Nanobody variants against a Roseibium hamelinense BolA-family protein

The target was a transcriptional regulator of the BolA protein family from Roseibium hamelinense.

Target sequence: MSVKKTIETKLQEQFAPVHLNVIDESENHRGHGGWREGGETHFRVQIASTAFDGMSRVNRHRAINDVLAQELQDGVHALAIEARSPDEPDTRIR

Starting nanobody (numbered sequentially, not by an antibody scheme): QVQLVESGGGLVQAEGSLRLSCLVSGDDFSKYIKGWYRQAPGKQREFVARILRLGNTFYADSVRGRFTISKDNSKKTLYLQMGSLQPEDTAVYYCRLGGDRIYWGQGTQVTVSS

Predicted structure:
């Protein structure tokens, strides 16, 4: 199972998101620290879930990092996290 | 029809403990993300604690280390163990289920006297 698919499965199971998009952005970091041939080192996570309602941005990031702790130990060097409640606007598009 | 009934609130001395319960009926308890919120007089309702579907827990900074959220899927019950209670913990406590819809209990009063 790919690292991307593992991340998707874990986030789906834990957060039951209404939106989930996991993007391998490893090519944007070619030649920099943590990068390796074959990718799957740098991910963007775009996630909307009621699990984040009332949580600060710091706590939302902590929650996602805790769920993905094994992947961060095993080869994922960076996560760019965009976590929102379903009622919050998606600021990426606007 | 989903129903949430809180219990276990009451009057307690500072430094005391209480355990809140939230019994859920009318749907599959395990499918929801579950949490506790509270509302003190004159304040907005605020997040207290959350437990994810597979058991990871998260807390507001004001209660971390003092409160513990837990669940029992077989009893369809969500719990909040509250320790080292202070007067500022005085509030109505609400359980909440998150999923396709959001469901709230009616609330249970917790009053912490000095």
């Amino acid at each position: 199972m790919s690292v991307k698919k593992t991340i998707e499965t874990k986030l789906q199971e834990q957060f039951a998101p209404v939106h989930l998009n996991v993007i391998d952005e490893s090519e944007n970091h070619r030649g920099h620290g943590g990068w390796r041939e074959g990718g799957e080192t740098h991910f963007r996570v775009q996630i909307a879930s009621t699990a984040f309602d009332g949580m600060s941005r710091v706590n939302r990031h902590r929650a996602i990092n805790d769920v993905l702790a094994q992947e961060l130990q095993d080869g994922v060097h960076a996560l760019a996290i965009e976590a929102r409640s379903p009622d919050e606007p998606d600021t990426r598009i606007r | 029809q989903v129903q949430l009934v809180e219990s276990g609130g009451g009057l307690v001395q500072a430094e005391g403990s209480l355990r809140l319960s939230c019994l859920v009926s009318g749907d599959d308890f395990s499918k929801y993300i579950k949490g506790w919120y509270r509302q003190a007089p004159g304040k907005q309702r605020e997040f207290v604690a959350r437990i994810l579907r597979l058991g990871n827990t998260f807390y507001a900074d004001s209660v971390r280390g003092r409160f513990t959220i837990s669940k029992d899927n077989s009893k369809k019950t969500l719990y909040l163990q509250m320790g080292s209670l202070q007067p500022e913990d005085t509030a109505v406590y609400y359980c909440r289920l998150g999923g396709d819809r959001i469901y709230w209990g009616q609330g249970t009063q917790v009053t912490v006297s000095s």

All structures came from models, and the effects on binding were computed from them rather than measured.

The first variant carried Leu54Ala/Gly98Glu, and its predicted hold on the target was far looser than that of the reference (the best design so far, here the starting one). Binder Leu54, in CDR2, had rested against target Glu13 and Gln14, with a backbone hydrogen bond to Gln14, while Gly98 in CDR3 had only grazed target Thr50. The variant could not be placed reliably, so the effects of trimming the leucine and adding a charge could not be separated.

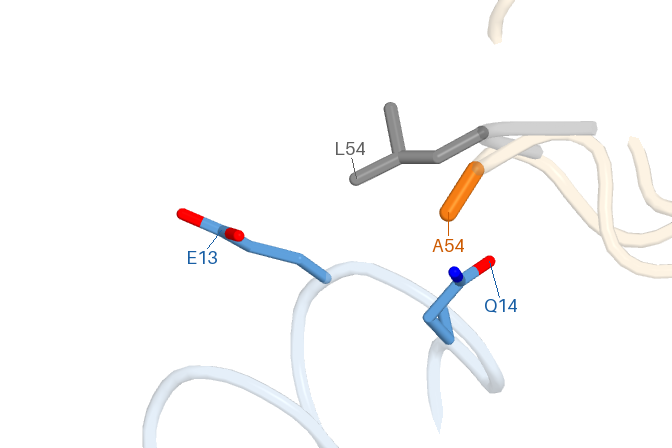
Leu54Ala beside target Glu13 and Gln14, with the variant laid onto the earlier design's pose and the old side chain in gray, the new one in orange and target residues in blue. In every panel, a dashed line is a polar contact in that particular model; the text goes by what most predictions agree on, which may be fewer bonds.

When the binder took on Arg96Ser/Gly98Arg, the predicted result was a large loss of binding. Arg96 in CDR3 had formed a salt bridge with target Asp53, which a short, neutral serine could not reproduce, and position 98 received a long, charged side chain near target Thr50. No dependable binding mode emerged, and either mutation could have been responsible.

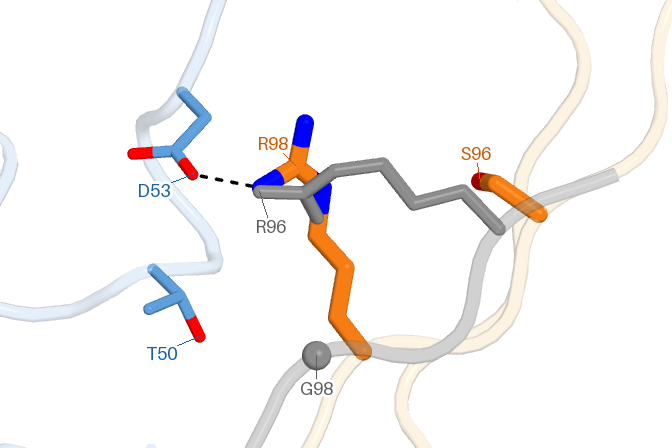
Arg96Ser/Gly98Arg with target Thr50 and Asp53.

Arg50Asn/Arg96Gln, compared with the reference, was predicted to enhance affinity. In CDR2, Arg50 had lain against target Ala51 and hydrogen-bonded to the backbone of Ala51 and Asp53; Asn50 kept just the bond to Ala51. Gln96 replaced the salt bridge to target Asp53 with a hydrogen bond. Elsewhere, binder Tyr37 settled against Asp53, and the backbones of binder Arg53 and Gly99 gained hydrogen bonds to target Gln14 and Thr50, respectively. The shorter amides may have let the surfaces fit more closely, though neither was tested alone. This variant became the reference.

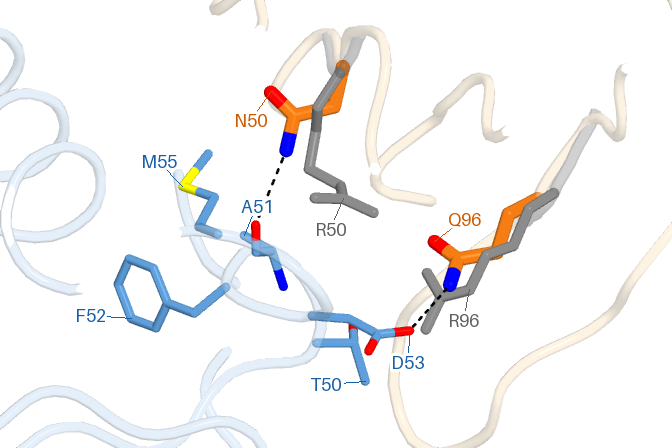
Arg50Asn/Arg96Gln with target Thr50, Ala51, Phe52, Asp53 and Met55.

What Leu52Arg/Asn56Met did to the binder was to lower its predicted affinity sharply. In CDR2, Leu52 had sat against target Gln14 and Phe15, and Asn56 had hydrogen-bonded to target Gln14 and Asp66. The variant had no trustworthy pose. Plausible causes were a charge beside the phenylalanine ring and the loss of the amide's hydrogen bonding.

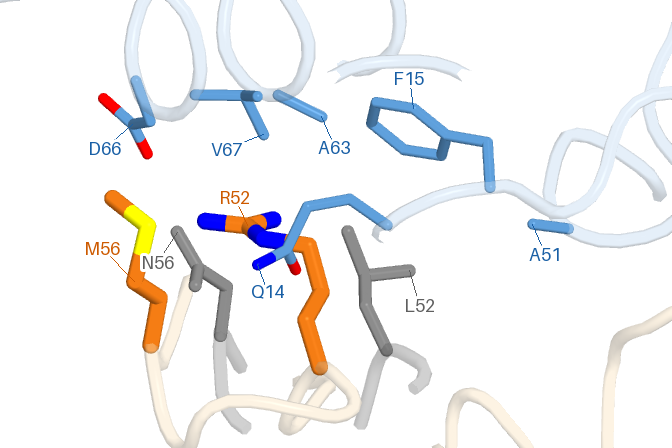
Leu52Arg/Asn56Met with target Gln14, Phe15, Ala51, Ala63, Asp66 and Val67.

With Phe58Val/Gly98Asp included, the binder was expected to underperform the reference by a wide margin. Phe58 in CDR2 had covered target Met55, Ala63 and Asp66. The modelled complex was too uncertain to show what valine did there. Because position 98 again gained a charged side chain near target Thr50, the loss could not be assigned to the valine.

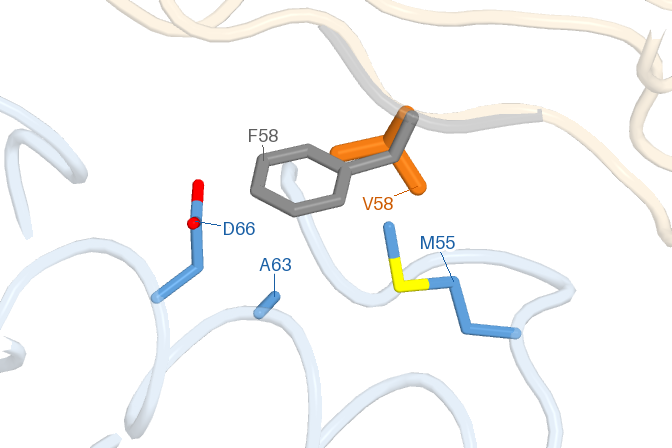
Phe58Val with target Met55, Ala63 and Asp66, the variant laid onto the earlier design's pose.

Grafting Ile33Gln/Gly99Pro onto the reference greatly loosened its predicted grip. Ile33 in CDR1 had made nonpolar contact with target Phe15 and Ala51, and the backbone of Gly99 had hydrogen-bonded to target Thr50. No convincing pose was found. Glutamine is a polar partner for a greasy patch, and proline restricts a loop and lacks a backbone NH, so either could have hurt.

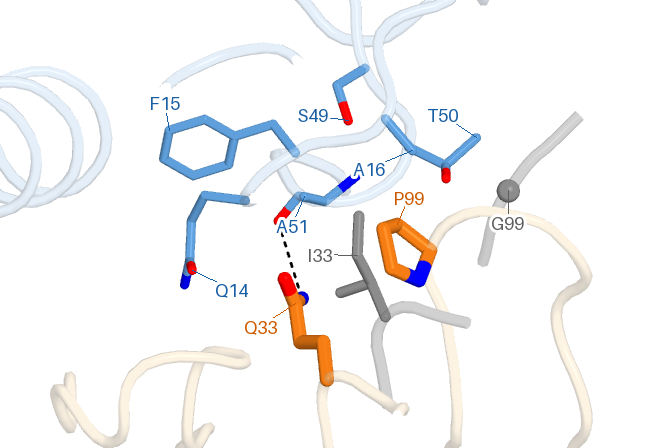
Ile33Gln/Gly99Pro with target Gln14, Phe15, Ala16, Ser49, Thr50 and Ala51.

The next change was Leu52Tyr alone, and the computed hold on the target was much looser. Tyrosine kept the leucine's contact with target Phe15 but not with Gln14. The backbone hydrogen bond between binder Arg53 and target Gln14 disappeared, as did the bond from binder Asn56 to target Asp66. Binder Phe58 picked up contacts with target Asn59 and Arg62, which evidently did not compensate. The larger ring probably disturbed the seating of CDR2.

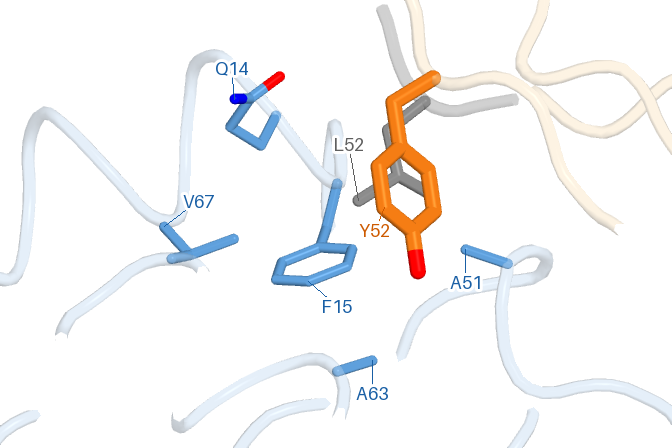
Leu52Tyr with target Gln14, Phe15, Ala51, Ala63 and Val67.

Taking on Gly55Glu/Phe58Leu left predicted binding essentially unchanged, and the reference was kept. Binder Glu55, like the glycine, only brushed target Gln14. Leu58 still touched target Ala63 but no longer Met55 or Asp66. Binder Phe47 also lost contact with target Gly54, and binder Asn56 its bond to Asp66. Unless the two mutations offset each other, the aromatic ring at 58 was contributing little overall.

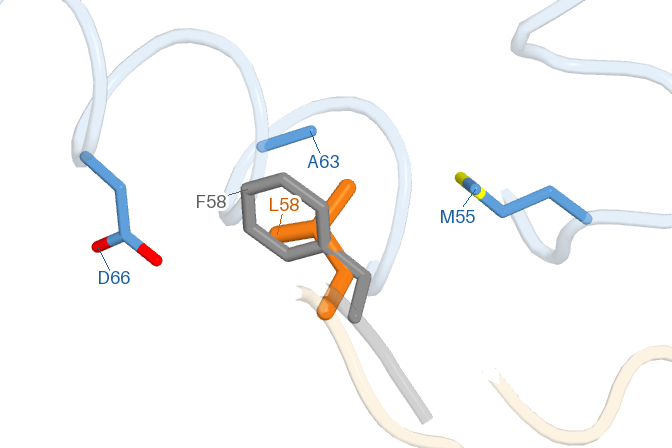
Phe58Leu with target Met55, Ala63 and Asp66.

Leu54Gln, set against the reference, was predicted to reduce affinity. Glutamine preserved the leucine's contact and backbone hydrogen bond with target Gln14, and also reached Glu13. However, neighboring binder Arg53 lost its hydrogen bond to the Glu13 backbone. That loss, or placing a polar amide where leucine had offered a nonpolar surface, may have outweighed the added contact.

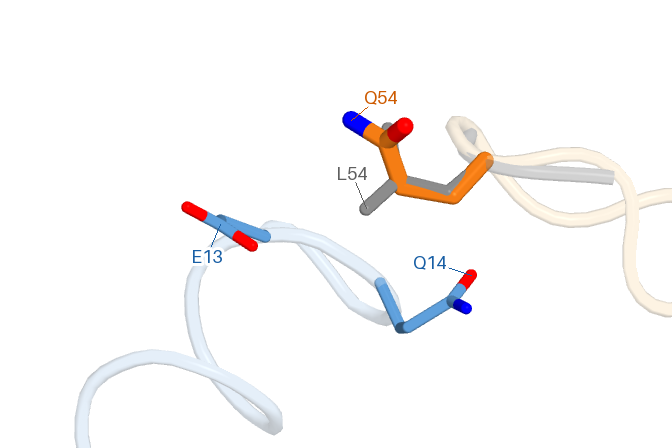
Leu54Gln with target Glu13 and Gln14.

The effect of Gly98Glu by itself was a steep fall in predicted affinity. The glycine had made only glancing contact with target Thr50, yet the variant could not be positioned with any certainty. This mutation was therefore enough to account for a loss like that of the first variant. Glycine may have been needed for lack of room, or for a CDR3 backbone shape that other residues adopt poorly.

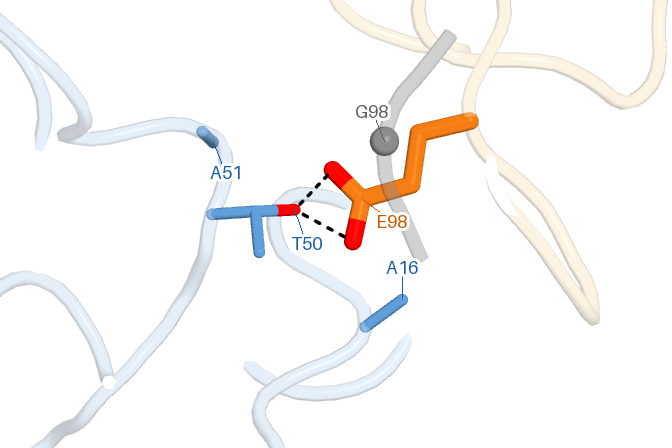
Gly98Glu with target Ala16, Thr50 and Ala51.

With Leu52Asn/Gly98Asn in place, the binder was expected to fall far short of the reference. Asparagine removed the leucine's nonpolar surface from beside target Gln14 and Phe15, and added bulk at position 98 near target Thr50. The pose was again unreliable. Both positions had already proved sensitive on their own, so the pair did not show whether a neutral side chain was tolerable at 98.

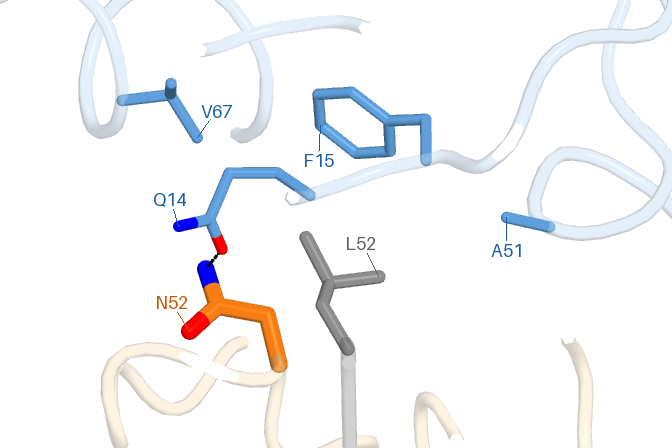
Leu52Asn with target Gln14, Phe15, Ala51 and Val67.

Introducing Tyr59Phe into the reference left its predicted grip about the same. Both side chains at this CDR2 position made only marginal contact with target Asn59, suggesting that the tyrosine hydroxyl added little. The mutation was not carried forward.

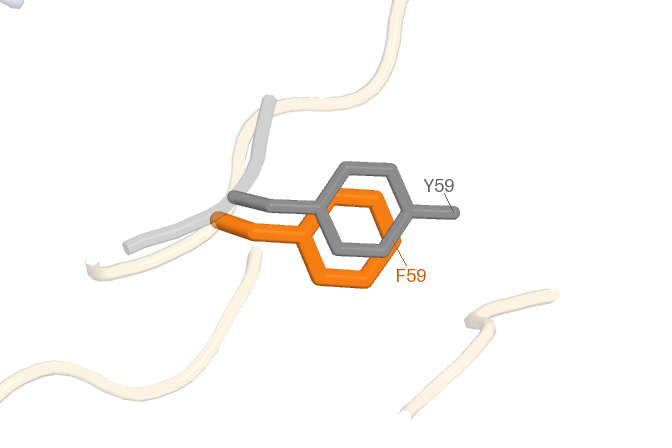
Tyr59Phe, with no target residue close enough to be drawn.

The change Asn56Gln/Gly99Leu gave a tighter predicted hold. Gln56 kept the hydrogen bond to target Gln14, gave up the one to Asp66 and, being a methylene longer, came to lie against target Val67. Leu99 retained the glycine's backbone hydrogen bond to target Thr50, with no clear new contact for its side chain. The Val67 contact may have helped, but the gain belonged to the pair, and the variant became the reference.

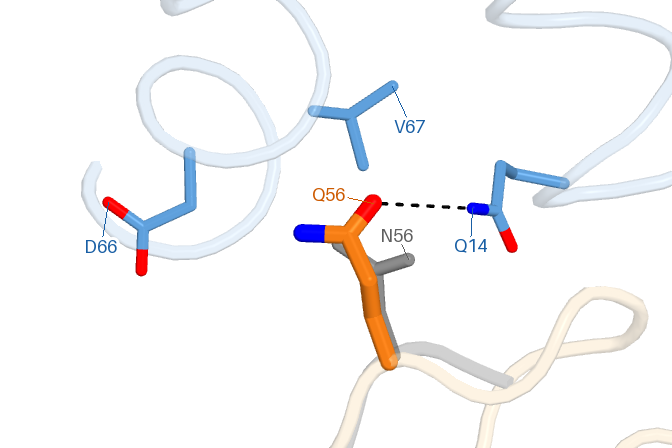
Asn56Gln with target Gln14, Asp66 and Val67.

When the binder acquired Leu54Ser/Tyr59Asn, the result was a major loss of predicted binding. Ser54 hydrogen-bonded to target Gln14 but lacked the leucine's packing against it, and binder Arg53 lost both its packing and its backbone bond with that residue. At binder position 59, asparagine made no consistent contact where tyrosine had grazed the target. As with Leu54Gln, a polar residue at 54 seemed to unsettle Arg53, although the second mutation may have contributed.

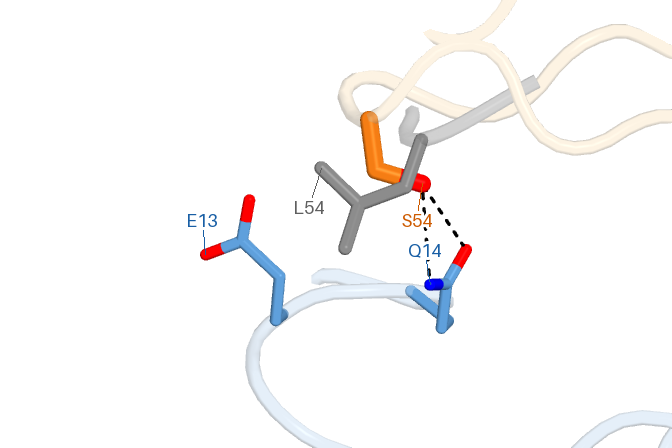
Leu54Ser with target Glu13 and Gln14.

Phe58Ala, relative to the reference, was predicted to enhance affinity. The ring had rested on target Ala63 and Asp66, whereas alanine merely skimmed target Met55. In exchange, binder Gln56 gained hydrogen bonds to the backbone of target Ala63 and Val67, and the backbone of binder Tyr59 bonded to target Asn59. Removing the ring apparently let its neighbors approach this helix, which the intermediate-sized leucine had not achieved in an earlier background. This variant became the reference.

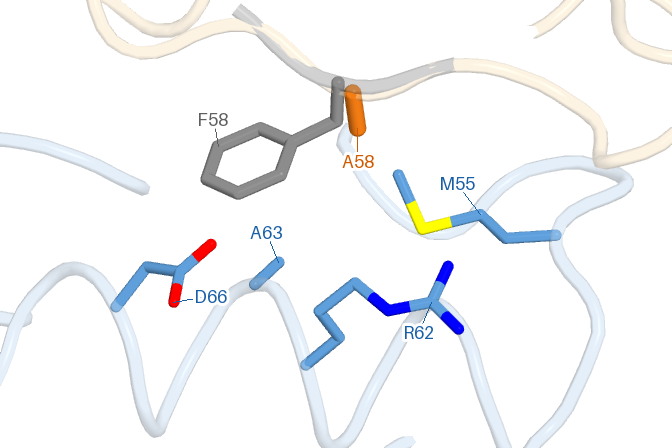
Phe58Ala with target Met55, Arg62, Ala63 and Asp66.

What Gly55Ala/Gly98Glu did was to lower predicted affinity markedly. Binder Ala55 lost the glycine's faint contact with target Gln14. Glu98, in place of a light touch on target Thr50, lay against Ala16, Val18, Ser49 and Thr50 and hydrogen-bonded to all but Ala16, in a shifted pose. Binder Asn50 lost its bond to the target Ala51 backbone, Tyr37 its bond to the Asp53 backbone, and Phe47 its contact with Met55. Binder Tyr37 and Phe47 made new contacts with target Asp53, and Ile33 with Ala16, but the glutamate seemed to have been accommodated at the expense of the original fit. The reference stayed.

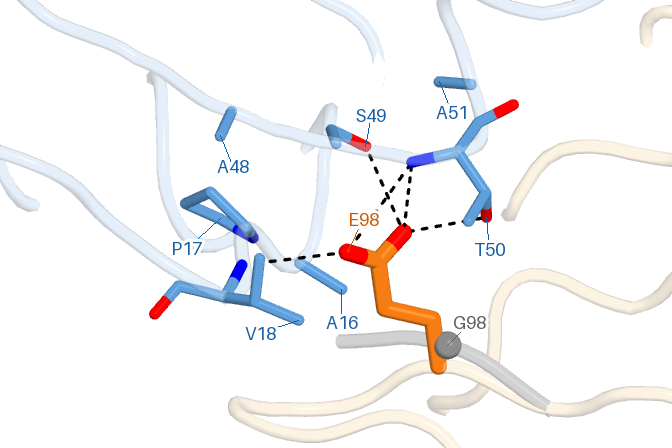
Gly98Glu with target Ala16, Pro17, Val18, Ala48, Ser49, Thr50 and Ala51, the old binder laid onto the new pose.

The best design overall carried Arg50Asn/Asn56Gln/Phe58Ala/Arg96Gln/Gly99Leu. It was predicted to bind far better than the starting nanobody, with a confidently modelled interface.

Final sequence: QVQLVESGGGLVQAEGSLRLSCLVSGDDFSKYIKGWYRQAPGKQREFVANILRLGQTAYADSVRGRFTISKDNSKKTLYLQMGSLQPEDTAVYYCQLGLDRIYWGQGTQVTVSS

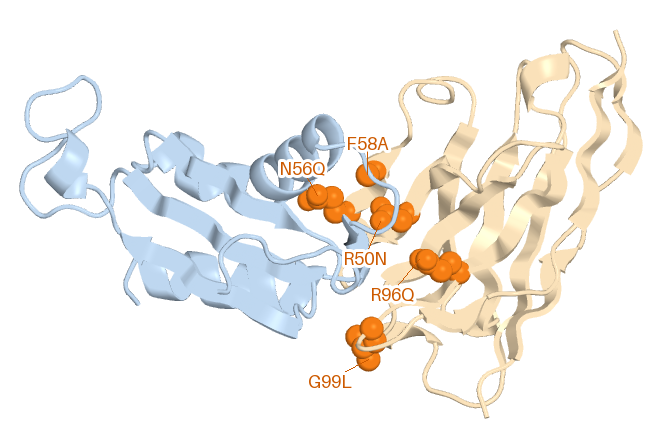
The whole final complex, with the target in pale blue, the binder in pale orange and the side chains that differ from the start as orange spheres.

Against target Glu13 to Ala16, the predictions favored medium-sized aliphatic side chains and an undisturbed CDR2. Binder Leu52 met Gln14 and Phe15, Leu54 met Gln14, and Arg53 between them hydrogen-bonded to the target backbone. Ile33 covered target Phe15 and Ala51, though it was never mutated alone.

Along target Thr50 to Met55, the favored combination was neutral amides at binder 50 and 96, bonding to the Ala51 backbone and to Asp53, even at the price of a salt bridge. Framework Tyr37 and Phe47, both untested, supplied aromatic contacts, and position 99 made a backbone bond to Thr50 as either glycine or leucine. Facing the target helix from Asn59 to Val67, the predictions favored glutamine at binder 56 and a small alanine at 58.

The changes to avoid, on these predictions, were tyrosine at binder 52, polar replacements at 52 or 54 (mostly seen in pairs), and above all replacement of Gly98. Every variant that altered this glycine fared far worse, although only glutamate was tested alone.